# A nanobody against a GH25 family lysozyme

The target is a GH25 family lysozyme from Limosilactobacillus.

Target sequence: MALYFTDVFSGSADWIVTDPHAQGTIVKVSQGTGYVNPKYEYQYSLAKTNGRLLGLYHYAGGNDPVAEATYFLNHIQEKIGEAVLAIDWEQYQNAAWGNTNWVRKFVDEVHRQTNV

Starting nanobody, numbered sequentially along the chain: DVQLVESGGGSVQAGGSLRLSCAASGKTSLLMAMGWFRQAPGKEREGVAAGRTFSGATYYADSVKGRFTVSLDNAENTVYLQMNSLKPEDTALYYCAATYVYSRNYLNERLYLYWGQGTQVTVSS

Structure prediction before any mutation:
Amino acid sequence: MALYFTDVFSGSADWIVTDPHAQGTIVKVSQGTGYVNPKYEYQYSLAKTNGRLLGLYHYAGGNDPVAEATYFLNHIQEKIGEAVLAIDWEQYQNAAWGNTNWVRKFVDEVHRQTNV
Amino acid sequence: DVQLVESGGGSVQAGGSLRLSCAASGKTSLLMAMGWFRQAPGKEREGVAAGRTFSGATYYADSVKGRFTVSLDNAENTVYLQMNSLKPEDTALYYCAATYVYSRNYLNERLYLYWGQGTQVTVSS
Repeated sequence: MALYFTDVFSGSADWIVTDPHAQGTIVKVSQGTGYVNPKYEYQYSLAKTNGRLLGLYHYAGGNDPVAEATYFLNHIQEKIGEAVLAIDWEQYQNAAWGNTNWVRKFVDEVHRQTNV
Repeated sequence: DVQLVESGGGSVQAGGSLRLSCAASGKTSLLMAMGWFRQAPGKEREGVAAGRTFSGATYYADSVKGRFTVSLDNAENTVYLQMNSLKPEDTALYYCAATYVYSRNYLNERLYLYWGQGTQVTVSS
């Protein structure tokens, strides 16, 4: 059975989180080493209250991958273990685009810090 | 790293069925997707089918919809491709692939970090 997931960032409407047809929601937390989605805590709480399967994502900026992983994890400590952790890897605003080793290093550091 | 081992390839007549398997080992806990790609002689490699590990969402090339089914066994870190109603144009080397990357469509090979060595599927008239 396939589960329908929505994803949300600071520009997303609330109904995306509360849509009863979705089974899960993945919320943007951070990007690079200097940006946090100002609605992240609200969107995560709303998804959780609506009984959704939970996810949290970081958008790759292409800075040092260990620094980006640390930045991401510092904002979500109490949610580790309750949400799927994801890395959004796209060309836009991503200085490491095309360097897949960056992704491996980011993921290795997330694993090292969280044991997930 | 992740190691991928494909099996199940072979030769069949048109209209037949085959089931491919791919087992992943290593650092598999954060994998987001596993999928199947194929390359026929003289053609570019193309996405066939993929599945998302945490949601069970599946993705299919138009040319295989209704004939092929991808499934994942997360407990075994194994992806399967059930291929029914096979046609000669399905003849290709089939590769298993895996990625940590989150995406809304997993048929783009540029998203994949790990690749198997491929298993041959040959469909004769």

All structures and binding effects here are computed rather than measured, and they may be mistaken.

## CDR2 and the target's N-terminal strand

The first variant combines S55->D and L113->I. Binder S55 makes a backbone hydrogen bond with target L3 and rests on F5, while binder L113 lies against target V103 and R104 and hydrogen-bonds to the latter through its backbone. The pair is predicted to be favorable for binding and becomes the parent. D55 keeps serine's contacts, and I113 trades target R104 for T100. The branched side chain may fit this helix better, but either substitution could be responsible.

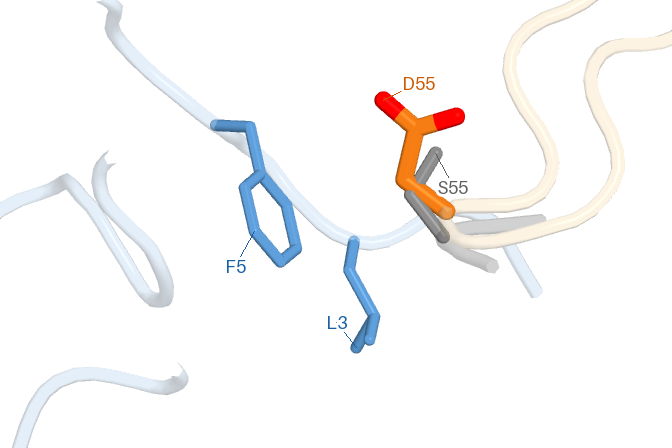
S55->D beside target L3 and F5, with the old side chain gray, the new one orange and target residues blue. Only one of the repeated predictions is pictured each time, with dashes for its possible hydrogen bonds; some don't hold up in repeat predictions, and the text doesn't count them.

Next come L30->I, F54->R and D55->E. Binder L30 touches target V107, H111 and V116, F54 covers target F5, I26 and V84, and D55 pairs with target L3. If tested, this variant should come out far behind the parent. It cannot be placed reliably on the target. Putting a charge into the hydrophobic patch under F54 is one plausible cause.

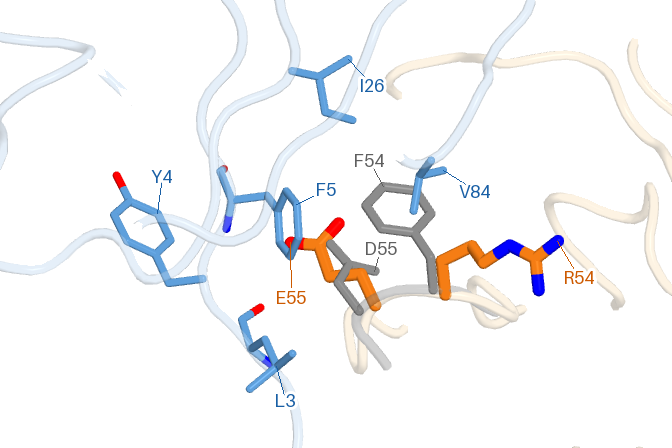
D55->E and F54->R, overlaid on the earlier design's pose, near target L3, F5, I26 and V84.

F54->Y alters the same ring, and Y114->D replaces a tyrosine lying against target R104. The variant is predicted to bind more weakly than the parent. D114 forms a salt bridge with that arginine, but Y54 retains only target F5, and binder Y102 loses target A86. The new charge pair may not repay the lost packing.

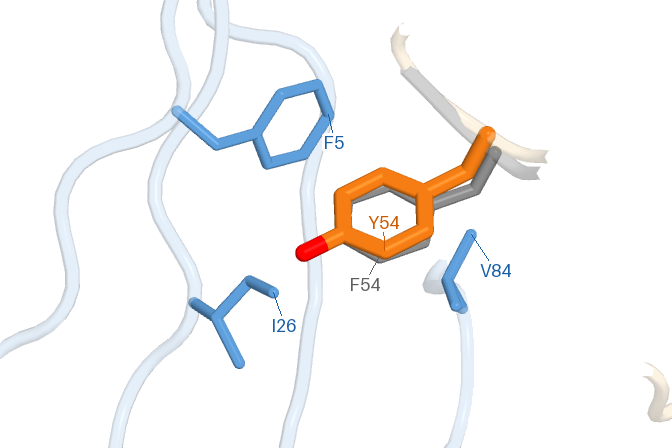
F54->Y with target F5, I26 and V84.

## CDR3 around target D7 and V107

Y102->E and R104->K change the binder residues facing target D7. Y102 hydrogen-bonds to it, packs against target I26, A86 and D88, and pairs with the backbone of I87. Binder R104 forms a salt bridge with D7. The combination is predicted to be strongly unfavorable. K104 preserves the bridge and E102 the backbone bond, but the ring's packing is gone and a negative charge now sits near D7, where it is probably repelled.

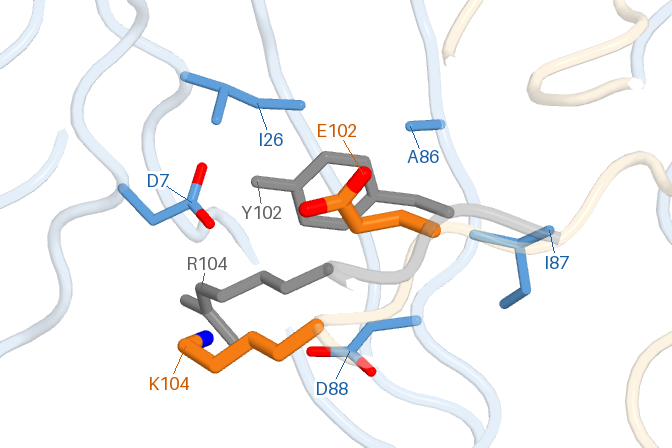
Y102->E and R104->K among target D7, I26, A86, I87 and D88.

Y100->E removes a ring from target V107, and R104->L replaces the binder's salt-bridging arginine. In a test, this variant should fall far behind the parent. E100 still reaches V107, but L104 finds no steady partner, and binder K27 loses its salt bridge with target D108. Removing charge pairs and placing a carboxylate against valine could both be costly.

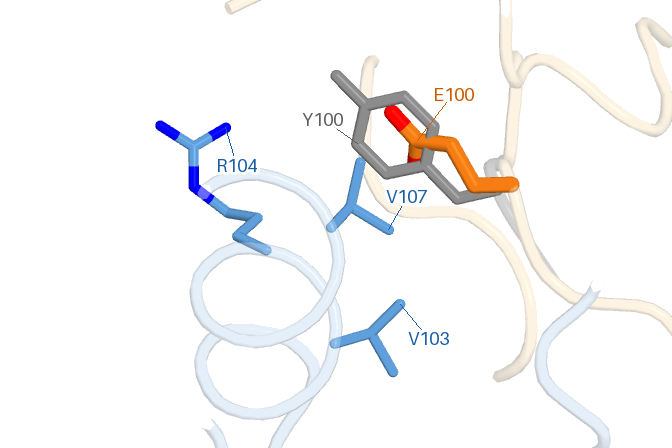
Y100->E beside target V103, R104 and V107.

Y100->E is then paired with R104->T, again altering the contacts with target V107 and D7. The result is a weaker predicted binder than the parent, though less severely so. T104 only grazes D7, the K27 bridge is again lost, and binder F54 leaves target V84. Since only position 104 distinguishes these two variants, a small polar residue seems better tolerated than leucine near the target's acid.

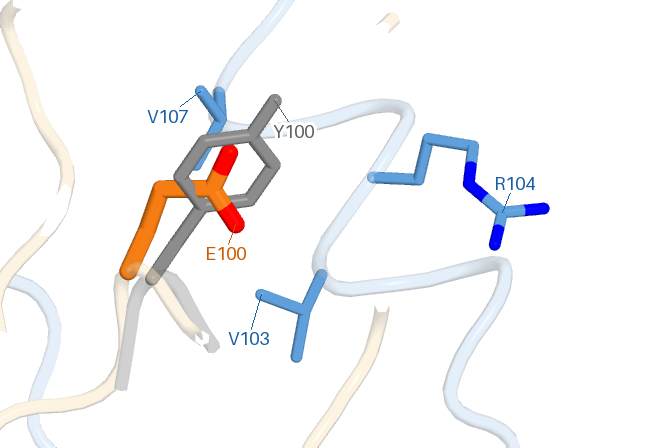
Y100->E, from the threonine-containing variant, with target V103, R104 and V107.

Y102->F and R104->F remove the hydroxyl and the charge that engage target D7. Together they are unfavorable for predicted binding. F102 keeps target I26, A86 and the backbone bond to I87, while F104 merely rests against D7. Binder D55 also loses its bond to target L3. Packing alone probably cannot satisfy the carboxylate.

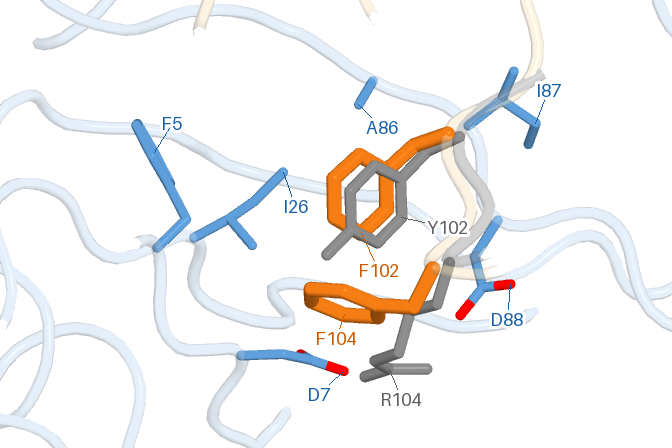
Y102->F and R104->F near target F5, D7, I26, A86 and I87.

## The target's strands and helical face

The next substitutions are M32->F, G56->Q and N108->S. Binder M32 touches target A86, G56 brushes target A2, and N108 has no steady partner. If tested, the variant should come out ahead of the parent, and all three substitutions are carried forward. F32 spans target A86 and V84, taking over the latter from binder F54. Q56 packs against target A2, and S108 remains uninvolved. Fuller coverage of nonpolar surface is a likely reason, although the contributions cannot be separated.

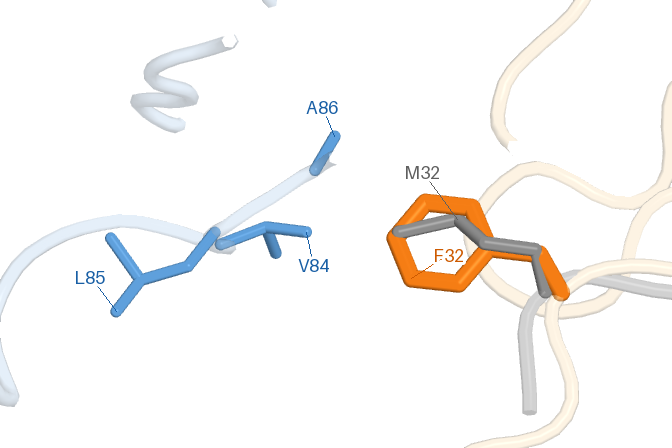
M32->F over target V84, L85 and A86.

Y100->W, V101->P and Y114->F all lie in CDR3. Binder Y100 now touches target R104 and V107, V101 sits against target W89 and V103, and Y114 against target R104. This variant is predicted to be a much weaker binder than the parent. W100 and P101 keep the same partners, but F114 hardly reaches the arginine, binder L30 loses target H111, and F54 loses target I26. Proline or the bulkier ring may disturb how the loop seats.

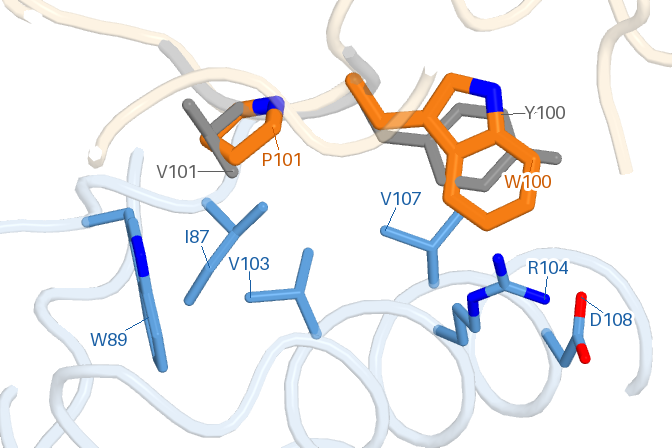
Y100->W and V101->P amid target I87, W89, V103, R104 and V107.

Q56->G removes the side chain on target A2, and Y100->F trims the ring on target R104 and V107. The pair is predicted to be strongly unfavorable. G56 scarcely meets A2, and F100 retains only V107. Lost packing may contribute, though these small changes hardly explain so large a drop.

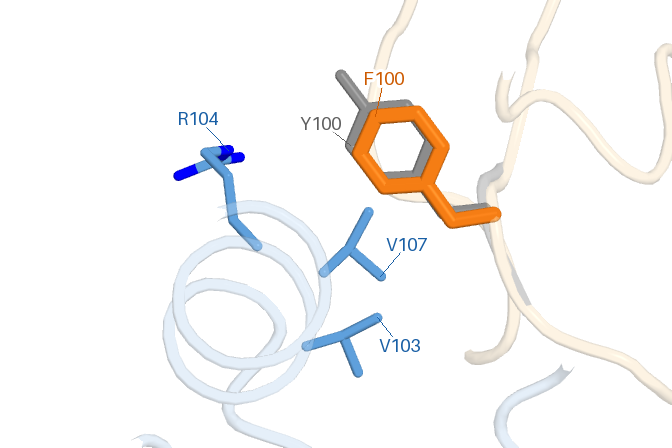
Y100->F against target V103, R104 and V107.

L30->R replaces a leucine on target V107 and H111, and R110->K an arginine on target W97. In a test, this variant should beat the parent, which it replaces. R30 keeps leucine's packing and adds hydrogen bonds to target H111 and the backbone of V116. K110 stays on W97, while binder K27 loses its bridge to target D108. Arginine's long hydrocarbon stem and polar tip plausibly suit this mixed surface, though K110 may share the credit.

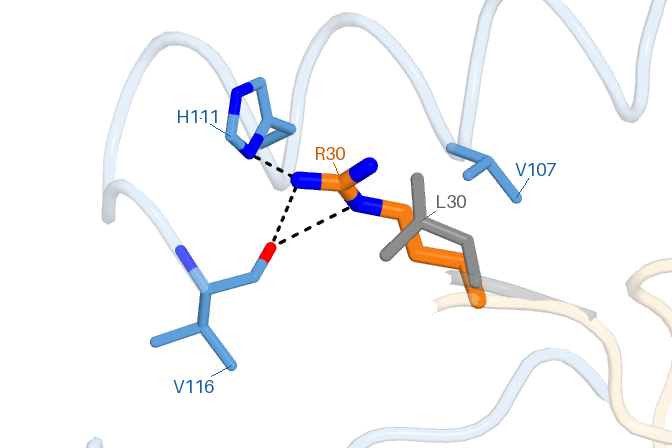
L30->R with target V107, H111 and V116.

## The target's N terminus and neighboring patches

Q56->G is now combined with A57->R. Binder Q56 packs against target M1 and A2, whereas A57 has no steady contact. The variant is expected to bind far more weakly than the parent. G56 just brushes A2, R57 just brushes target F5, and binder F32 loses target V84. The arginine apparently offers little to replace the lost packing.

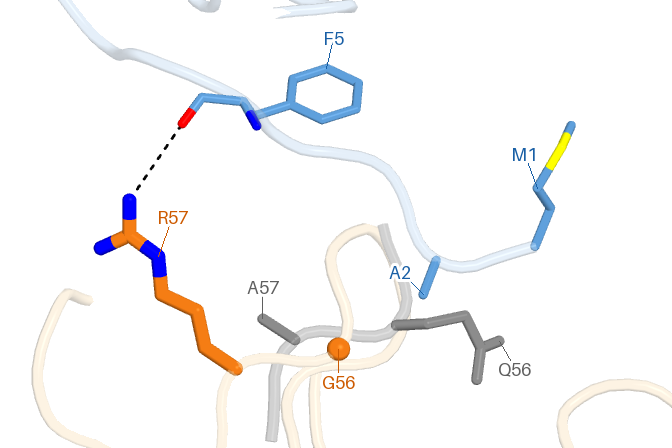
Q56->G and A57->R near target M1, A2 and F5.

A57->R next accompanies Y100->F, joining a position without steady contacts to the one on target R104 and V107. This pair is strongly unfavorable in the prediction. F100 keeps both partners and adds target V103, and CDR3 gains contacts with target I87 and W89. However, R57 again only grazes target F5, and binder D55 loses its bond to target L3. Disturbed backbone pairing may outweigh the gains. Every pairing of Q56->G, A57->R and Y100->F fares poorly, suggesting that more than one of them is harmful.

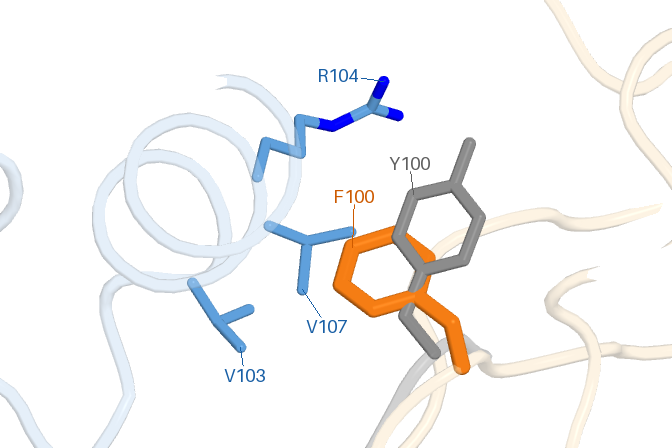
Y100->F, from the variant carrying R57, beside target V103, R104 and V107.

R30->S shortens the side chain that engages target V107, H111 and V116, and F54->I replaces the ring on target F5. If tested, the variant should trail the parent. I54 still touches F5, but S30 makes only glancing contact with V107. Binder D55 bonds to the backbone of target F5 instead of L3, and Q56 loses target A2. Serine is probably too short to do arginine's work.

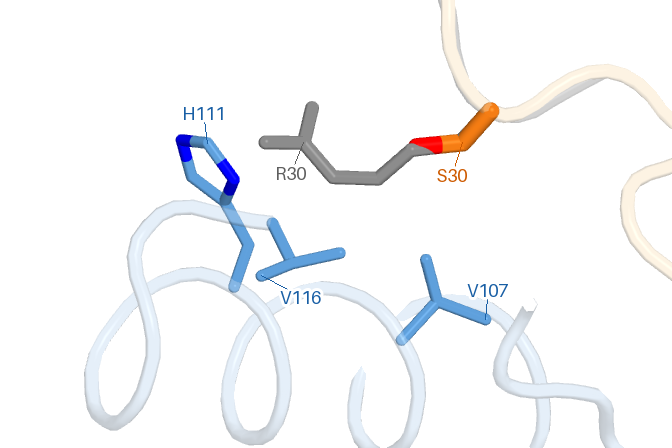
R30->S facing target V107, H111 and V116.

K27->I and Y112->H change binder residues that only skim target D108 and T100, respectively, while Q56->V changes the one on target M1 and A2. The variant is a far weaker predicted binder than the parent. V56 packs on target A2 and L3 and pairs with the L3 backbone, but I27 and H112 make no steady contacts. Binder R30 moves from target V107 and H111 to V84, suggesting that a shift toward the strands sacrifices the helix contacts.

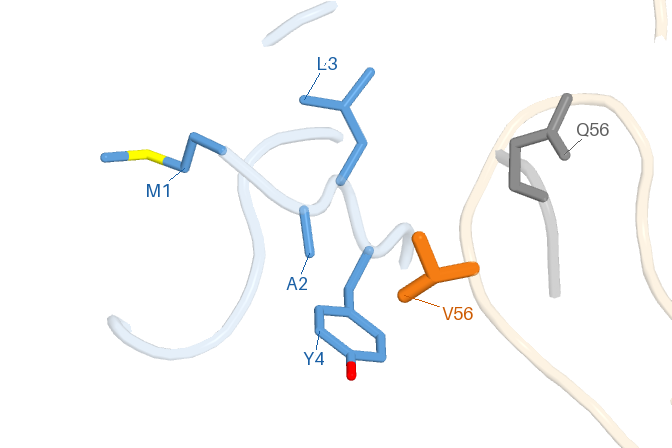
Q56->V along target M1, A2, L3 and Y4.

F32->W, D55->L and R104->I each replace an engaged residue. Binder F32 covers target V84 and A86, and D55 pairs with target L3. In this parent, binder R104 forms salt bridges with target D7, D88 and E90 and hydrogen-bonds to Y57. The combination is predicted to be strongly unfavorable, and no reliable binding arrangement emerges. Leaving the acidic cluster without its positive partner is a likely cause, though the other substitutions may contribute.

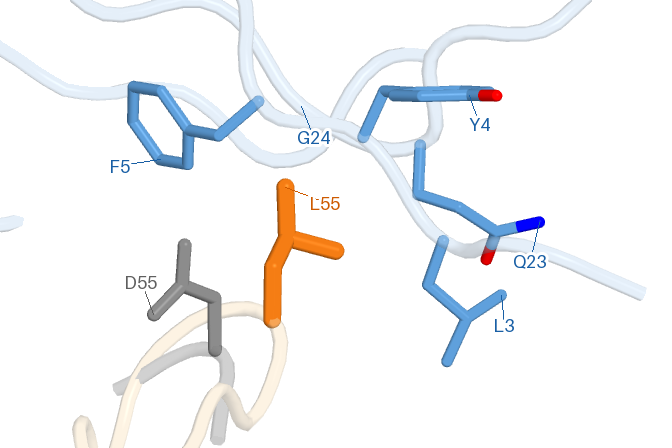
D55->L near target L3, Y4, F5, Q23 and G24.

## The assembled interface

The best design carries L30->R, M32->F, S55->D, G56->Q, N108->S, R110->K and L113->I. It is predicted to bind far better than the starting nanobody, and its interface is modelled with confidence.

Final sequence: DVQLVESGGGSVQAGGSLRLSCAASGKTSRLFAMGWFRQAPGKEREGVAAGRTFDQATYYADSVKGRFTVSLDNAENTVYLQMNSLKPEDTALYYCAATYVYSRNYLSEKLYIYWGQGTQVTVSS

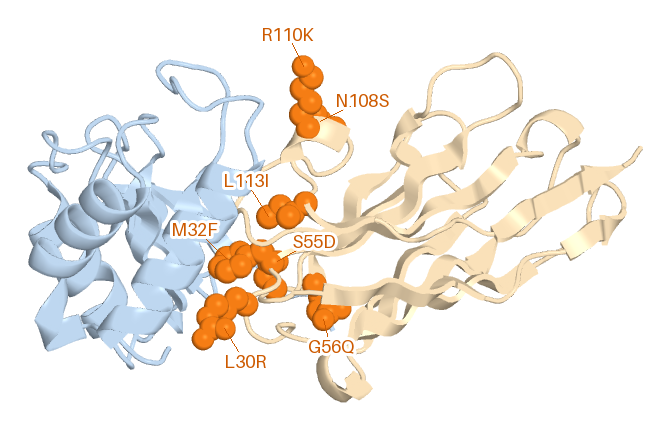
The final complex, with the target pale blue, the binder pale orange and side chains that differ from the start as orange spheres.

## What the target wants

The predictions favor a positive charge and a hydrogen-bond donor at the target's acidic cluster. Binder R104 engages target D7, D88 and E90, while binder Y102 bonds to D7, covers I26 and A86, and pairs with the I87 backbone.

On the target's strands, they favor phenylalanines at binder positions 32 and 54, covering target V84, A86 and F5. Binder D55 maintains backbone pairing with target L3, and Q56 reaches M1 and A2. Along the target helix from T100 to H111, they favor binder Y100, V101, I113 and Y114 for packing, with a long, polar-tipped R30 at the far end.

The predictions disfavor an acid at binder 100 or 102, an uncharged residue at 104, arginine at 54 or 57, and a return to very small side chains at 30 or 56. Because these substitutions come in combinations, each preference is an inference about the individual position.